Client: The target is FAD assembly factor SdhE from a Deltaproteobacteria bacterium: MDEERDIIIKKIRFHASKRSSLELELVLNRFLDRCLESFDCDELLSVEKLLSVDDLELSKAIFRKKSPPVEMEHGLWQRILDSIYEDE

The starting nanobody is: QVQLQESGGGLVQAGGSLRLSCAASERRVVILDMGWFRQGPGKEREFAAAIDFIFGDTYYADSVKGRFTISRDNDKNTVYLQMNSLKPDDTAVYYCAARTRLRSDDILREEGVDYWGQGTQVTVSS

Modelled complex:
Amino acid sequence: MDEERDIIIKKIRFHASKRSSLELELVLNRFLDRCLESFDCDELLSVEKLLSVDDLELSKAIFRKKSPPVEMEHGLWQRILDSIYEDE
Amino acid sequence: QVQLQESGGGLVQAGGSLRLSCAASERRVVILDMGWFRQGPGKEREFAAAIDFIFGDTYYADSVKGRFTISRDNDKNTVYLQMNSLKPDDTAVYYCAARTRLRSDDILREEGVDYWGQGTQVTVSS
């Protein structure tokens, strides 16, 4: 369980670091630094699926539409946005 | 710490043009947006123009739309404000603004600005 979790987390970190957009990479890494350790395995799989989205669509989802670009639990998406936006 | 350095202000006759520039000093901080606010005599500071670094979109206050053009120097942290068809009402101190934190407030409002320049005076004579 801990080893499987660690593998998923490493994949998530790798994909977040491979963005062509510096702005998107910054935002994703800040989000992961804050939240990644708090996610259960189902949530981690959803995050991995989210990071499969290309830079343009992911940027639109986060910065413009504020709606998930892939299927995921609505509560999880809102937690992701709340973590990305630094309104406090 | 980001320091913003404006240049290009001055005195110009009505109908003339000026180009302002603003450069950010720190390269280790990712800037999300840059723009310009202005404060005329006896007025509150107001938004003039902005460019977002994520999509490259530009935004303008209605009072300058069609006359001012904001642009970015490639992928650098330098922006320009080309001001054409200047009017006496454009007389103001122009402040460069930058956003580095992602917040619900945006660079179109003062609350969304993380760093300000010291300002550069633009004076348009009739």

Consultant: All structures and outcomes here are computed predictions, with no experimental check.

Client: Numbering each chain sequentially, what do Leu102Ile and Ser104Ala in the binder's CDR3 do?

Consultant: The pair comes out behind the starting design in the prediction. Leu102 rests against the target's Phe63, Ile84 and Tyr85 and makes a backbone hydrogen bond with Glu86, while binder Ser104 hydrogen-bonds to the target's Asp87. The variant cannot be placed reliably. Losing the serine hydroxyl may matter, but the two effects cannot be separated.

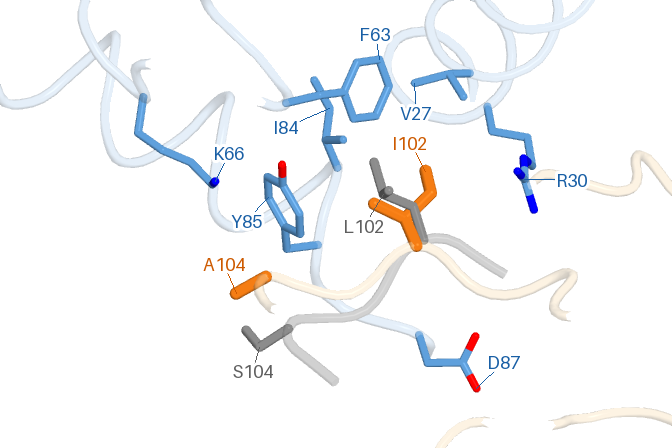
Leu102Ile and Ser104Ala, with old side chains gray, new ones orange and target residues blue, including Phe63, Ile84, Tyr85 and Asp87. In every panel, a dashed line is a polar contact in that particular model; only those that persist from model to model count as bonds in the text.

Client: What about Arg101Lys, in the same loop?

Consultant: The prediction is about level, so the start remains the running best. Arginine only grazes the target's Glu86, and lysine sits more fully against it. Both offer a long, positive side chain to an acidic loop, which may make them interchangeable here.

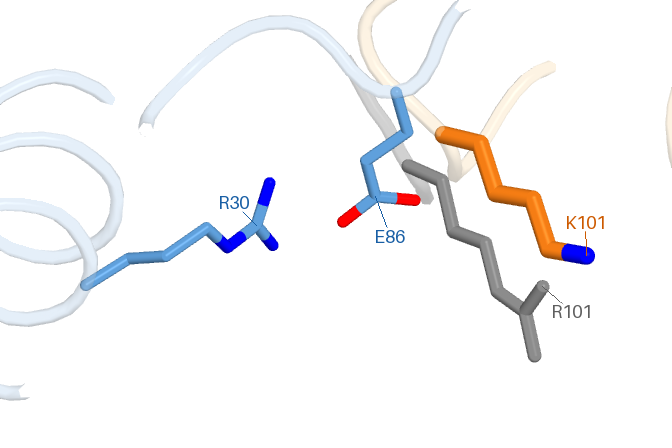
Arg101Lys with the target's Arg30 and Glu86.

Client: And Ile31Lys in CDR1?

Consultant: By the model, that variant is far less likely to bind. Ile31 merely brushes the target's Glu23, yet with lysine no dependable binding arrangement emerges. So slight a contact doesn't explain the drop; perhaps the isoleucine supports the shape of CDR1.

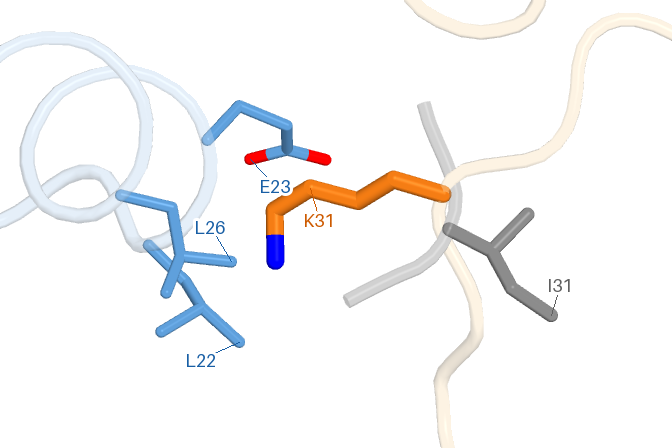
Ile31Lys near the target's Leu22, Glu23 and Leu26.

Client: How do Thr100Asp and Leu102Val fare together in CDR3?

Consultant: They come out far ahead in the prediction, and this becomes the running best. Thr100 has no steady partner, whereas Asp100 makes a backbone hydrogen bond with the target's Arg30. Val102 keeps the leucine's contacts and adds the target's Val27. Elsewhere, binder Phe53 meets target Glu23, binder framework residue Arg72 forms a salt bridge with that glutamate, and binder Arg101 settles against target Glu86. The shorter valine may let the surfaces sit closer, but neither substitution can take the credit alone.

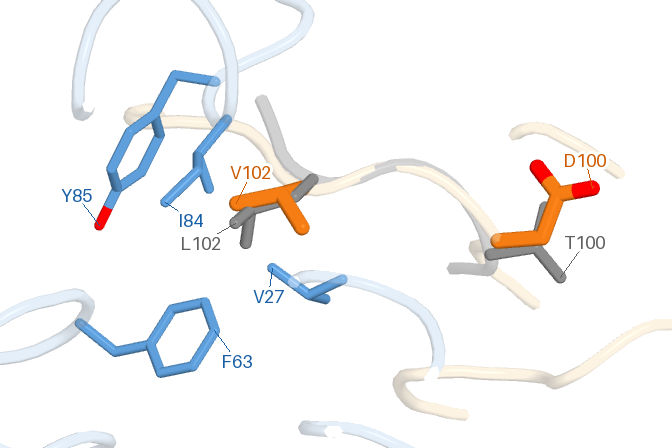
Thr100Asp and Leu102Val with the target's Val27, Phe63, Ile84 and Tyr85.

Client: With those carried forward, what does Val30Ile in CDR1 do?

Consultant: It makes little predicted difference and isn't kept. Val30 lies against Glu23 and Leu26 on a target helix. Isoleucine holds both and reaches Leu22 as well, but the binder's Ile54 loses touch with Glu23. The gain and loss may cancel.

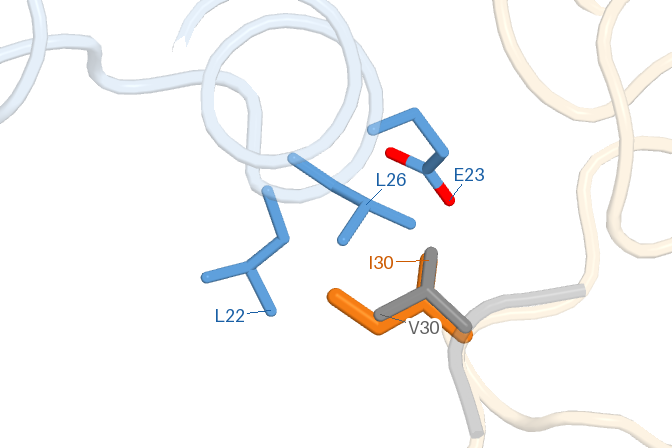
Val30Ile beside the target's Leu22, Glu23 and Leu26.

Client: What happens with Phe55Asp in CDR2?

Consultant: It is expected to hurt badly. The Phe55 ring lies across the target's Ser59, Lys60, Phe63 and Arg64, and with aspartate the model finds no convincing complex. An acid might seem suited to lysine and arginine, but those side chains also have long hydrocarbon stems, so this patch probably prefers a broad nonpolar partner.

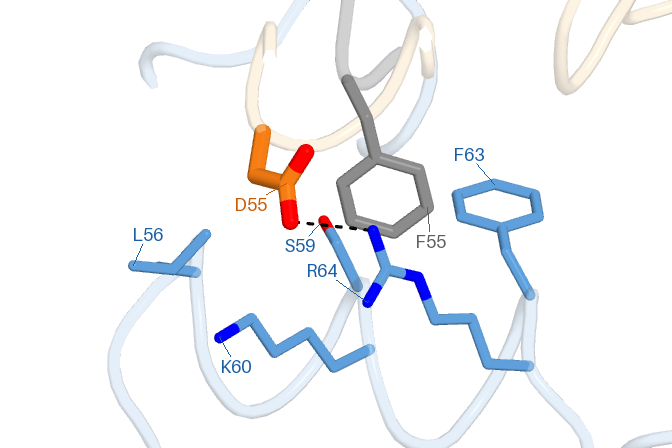
Phe55Asp with the target's Ser59, Lys60, Phe63 and Arg64.

Client: And Ile54Tyr in CDR2, combined with Ser104Tyr in CDR3?

Consultant: That pair falls far behind in the prediction. In the running best, Ile54 touches the target's Glu23 and Phe63, while Ser104 lies against target Tyr85 and hydrogen-bonds to Asp87. The variant's placement is uncertain. Either bulky ring could crowd a site that suits a smaller residue.

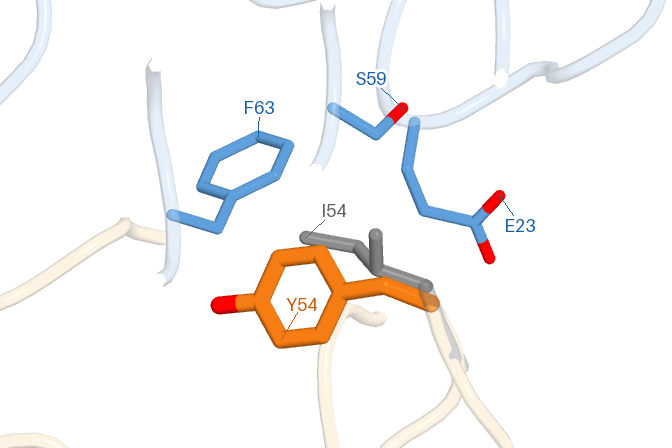
Ile54Tyr with the target's Glu23, Ser59 and Phe63.

Client: How does Arg101His in CDR3 compare?

Consultant: It is less likely to bind, by the model. Arg101 now rests on the target's Glu86 and forms a salt bridge with Glu88. Histidine keeps only the Glu86 contact, plausibly because it is shorter and mostly uncharged. A close approach of like charges, binder Asp105 and target Asp87, also disappears, but evidently doesn't compensate.

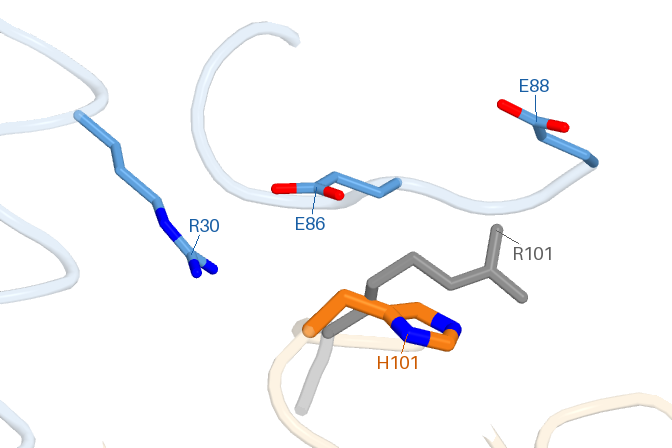
Arg101His with the target's Arg30, Glu86 and Glu88.

Client: What about Val30Thr in CDR1 with Arg101Ala in CDR3?

Consultant: Together they are expected to hurt a great deal. Val30's contacts with the target's Glu23 and Leu26, and Arg101's with Glu86 and Glu88, give way to a complex the model cannot settle on. Threonine puts a hydroxyl where a methyl was, and alanine removes both reach and charge. Either could be responsible.

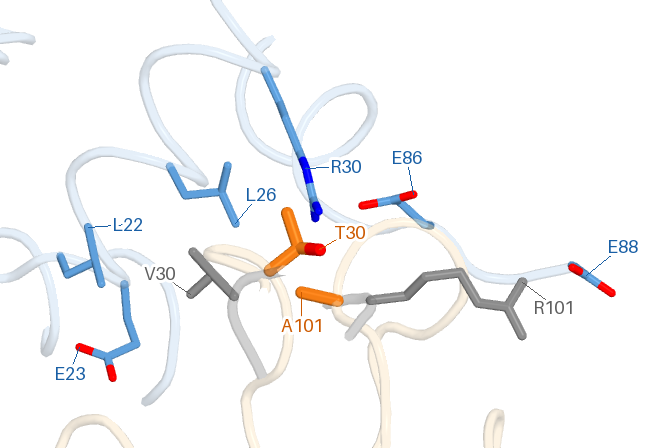
Val30Thr and Arg101Ala overlaid on the earlier design's pose, with target residues including Glu23, Leu26, Glu86 and Glu88.

Client: And the CDR2 neighbours, Ile54Lys and Phe55Tyr?

Consultant: The prediction puts them far behind the running best. Both original residues touch the target's Phe63, and the variant has no trustworthy placement. Adding a charge and a hydroxyl may spoil that nonpolar cluster, even with the target's Glu23 nearby as a possible partner for lysine. This round doesn't reveal how tyrosine would do alone.

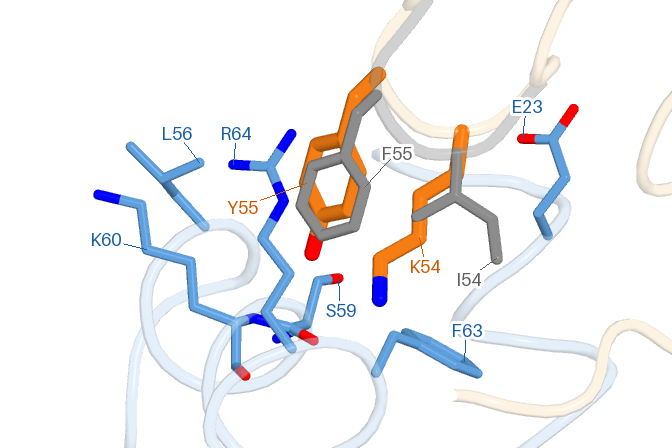
Ile54Lys and Phe55Tyr overlaid on the earlier design's pose, with target residues including Glu23, Lys60, Phe63 and Arg64.

Client: What does Val30Tyr do in CDR1?

Consultant: It comes out behind in the prediction. Tyrosine keeps valine's contact with the target's Leu26 but loses Glu23, suggesting that the ring fits this helix less well than a compact branched side chain. Binder Asp105 again parts from target Asp87, without a net benefit.

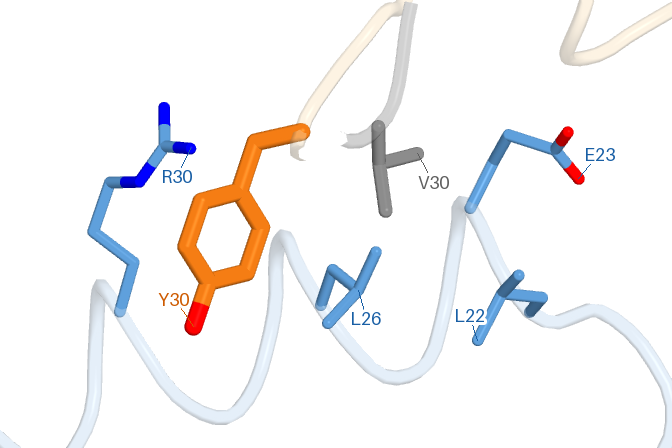
Val30Tyr beside the target's Leu22, Glu23, Leu26 and Arg30.

Client: How about Phe53Tyr in CDR2?

Consultant: The model makes it much less likely to bind. Both rings lie against the target's Glu23, and the only loss elsewhere is the like-charge pairing of binder Asp105 with target Asp87, so the contacts don't account for the result. The added hydroxyl may lack room or a hydrogen-bonding partner.

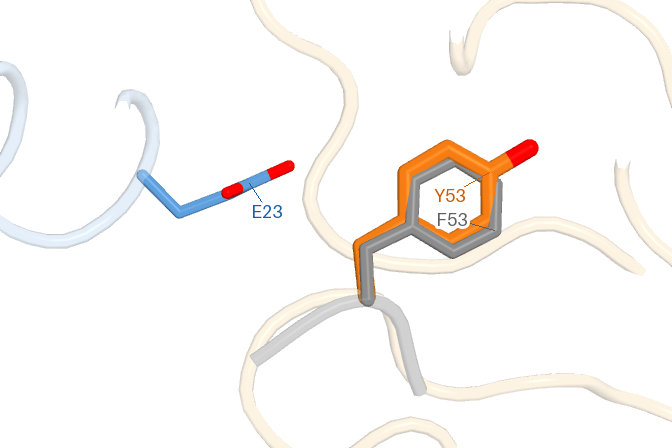
Phe53Tyr with the target's Glu23.

Client: And Val30Leu in CDR1 alongside Phe53His in CDR2?

Consultant: This combination is expected to hurt severely. Val30 and Phe53 both meet the target's Glu23, with the valine also on Leu26, and after the change no reliable interface appears. Leucine branches differently, and histidine is smaller and more polar than phenylalanine. Position 53 already looks sensitive, but this round isolates neither substitution.

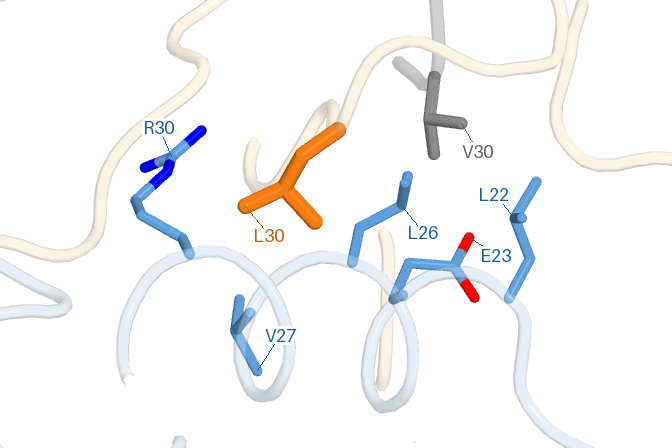
Val30Leu with target residues including Glu23, Leu26 and Val27.

Client: What about Phe55Gln in CDR2?

Consultant: It lands far behind in the prediction. The ring that covers the target's Ser59, Lys60, Phe63 and Arg64 is gone, and the binder's position becomes uncertain. Since neutral glutamine fares like aspartate, losing the aromatic surface is a likelier cause than charge alone.

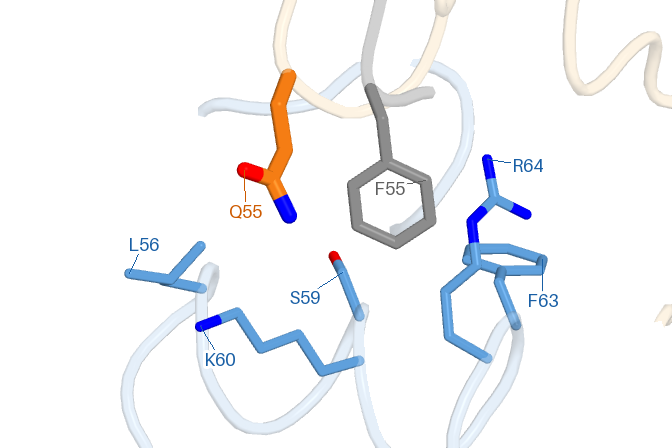
Phe55Gln with the target's Ser59, Lys60, Phe63 and Arg64.

Client: How does Asp100Asn in CDR3 do?

Consultant: It is about as likely to bind, by the model, and aspartate stays. Asparagine preserves the backbone hydrogen bond with the target's Arg30 and adds a hydrogen bond through its side chain. A negative charge therefore seems unnecessary at this position.

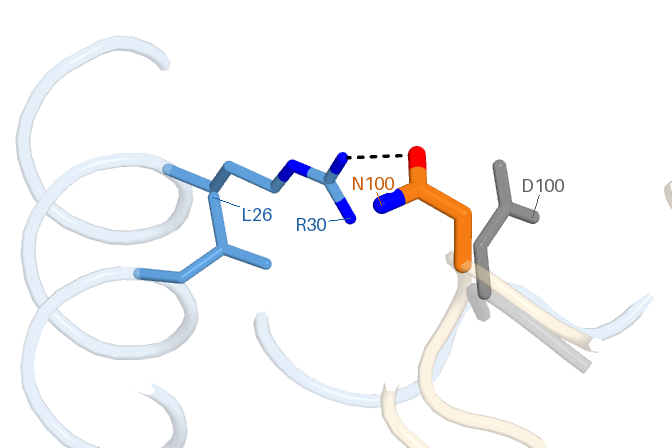
Asp100Asn with the target's Leu26 and Arg30.

Client: And Asp33Glu in CDR1?

Consultant: It is expected to help, and it joins the running best. Neither residue makes steady contact with the target. The differences appear in CDR3, where Arg103 gains a hydrogen bond to the backbone of target Glu86 and a salt bridge with Asp87, while binder Asp105 no longer sits close to Asp87. The longer side chain may reposition that loop indirectly.

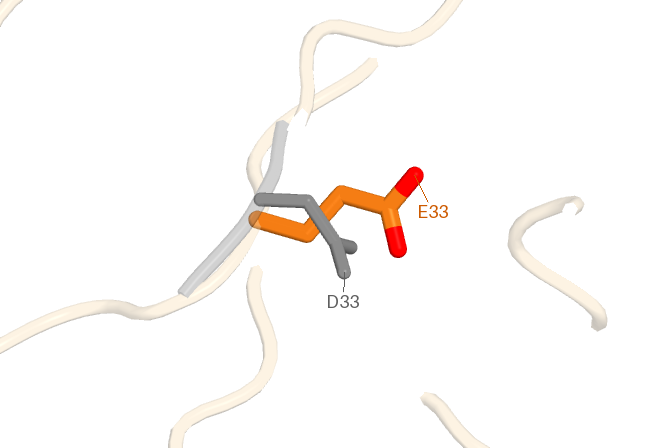
Asp33Glu, with no target residue close enough to be drawn.

Client: On that background, what does Ser104Gly in CDR3 do?

Consultant: Binding becomes far less likely, by the model. Ser104 holds the target's Asp87 through backbone and side-chain hydrogen bonds, whereas glycine loses these and only skims Tyr85. Removing the hydroxyl and making the backbone more flexible probably loosens this part of the loop.

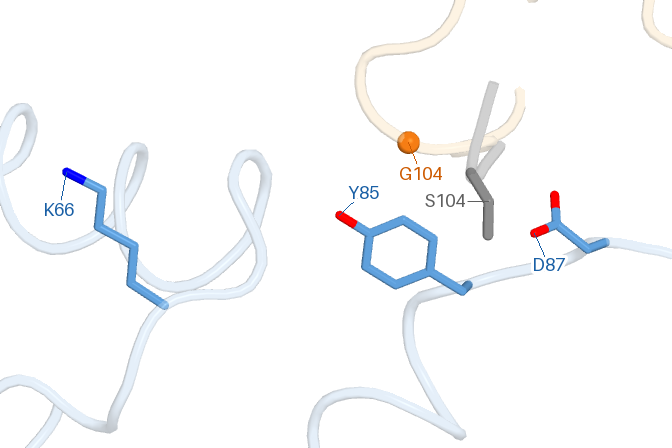
Ser104Gly with the target's Lys66, Tyr85 and Asp87.

Client: What happens with Ile31Val in CDR1?

Consultant: It comes out ahead in the prediction and becomes the running best. Valine, like isoleucine, hardly reaches the target's Glu23, but its neighbours gain: Val30 now meets target Leu22, and Leu32 meets target Val27. Binder Arg103 gives up its salt bridge with Asp87. Given the lysine result, a small nonpolar residue here may help CDR1 settle against the helix.

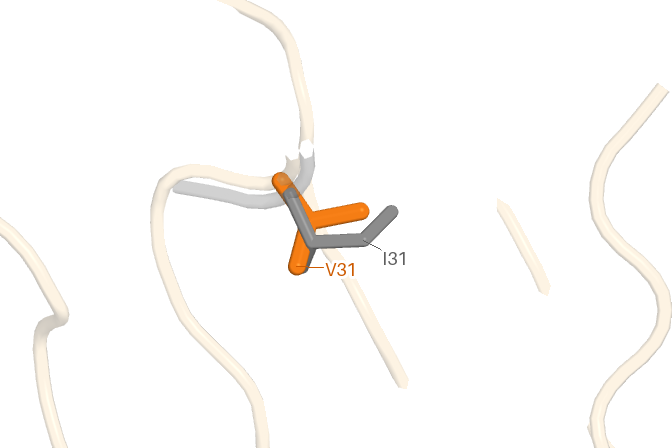
Ile31Val, with no target residue near enough to show.

Client: And Val102Ser in CDR3?

Consultant: That is expected to hurt greatly. Val102 nestles among the target's Val27, Phe63, Ile84 and Tyr85, with its backbone bonded to that of Glu86. With serine, the model cannot place the binder with confidence. Serine could in principle make the same backbone bond, so the missing hydrophobic side chain is the likely cause.

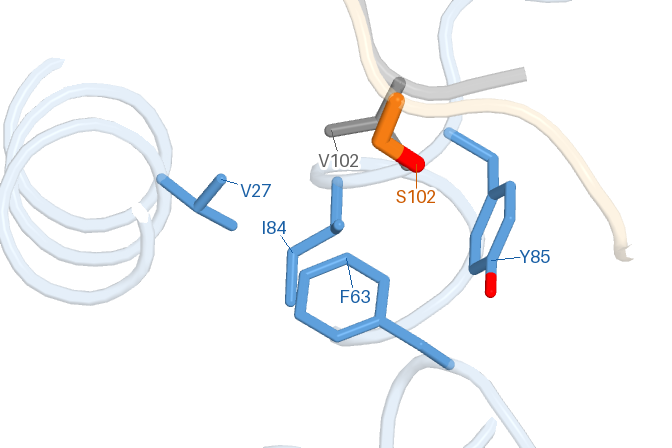
Val102Ser overlaid on the earlier design's pose, with the target's Val27, Phe63, Ile84 and Tyr85.

Client: Which design is best overall?

Consultant: The one carrying Ile31Val, Asp33Glu, Thr100Asp and Leu102Val. It comes out far ahead of the start in the prediction, with a confidently modelled interface. Its sequence is: QVQLQESGGGLVQAGGSLRLSCAASERRVVVLEMGWFRQGPGKEREFAAAIDFIFGDTYYADSVKGRFTISRDNDKNTVYLQMNSLKPDDTAVYYCAARDRVRSDDILREEGVDYWGQGTQVTVSS

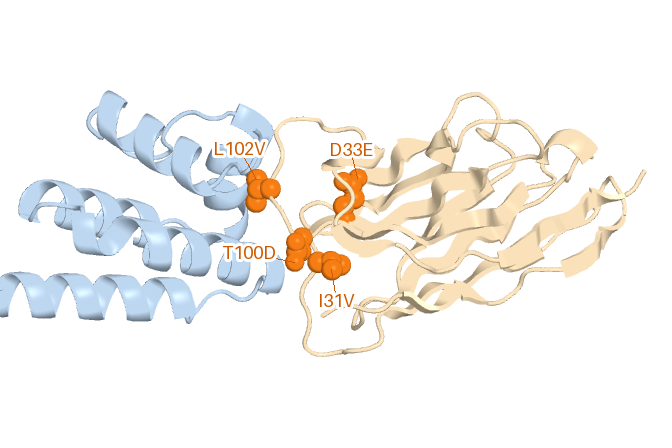
The final complex, with the target pale blue, the binder pale orange and side chains that differ from the start as orange spheres.

Client: So what does this target want from a binder?

Consultant: The predictions favor nonpolar cover around the target's Phe63, supplied by the binder's aromatic Phe55, neighbouring Ile54 and compact Val102. Along the target helix bearing Glu23 and Leu26, they favor valine or isoleucine at binder position 30, accompanied by Leu32, and phenylalanine at 53. Binder Val31 and Glu33 seem to help indirectly.

Polar contacts complete the modelled interface. Binder Ser104 bonds to target Asp87, and position 101 suits a long, positive side chain beside target Glu86. Binder Asp100 ends up in a salt bridge with target Arg30, though asparagine does about as well when tried. The binder's Asp57 and Arg72 pair with the target's Arg64 and Glu23, respectively, but no round tests them.

On the binder, the predictions argue against replacing Phe55 or Val102 with smaller polar residues, against tyrosine at 30 or 53, and against lysine at 31, histidine at 101 or glycine at 104.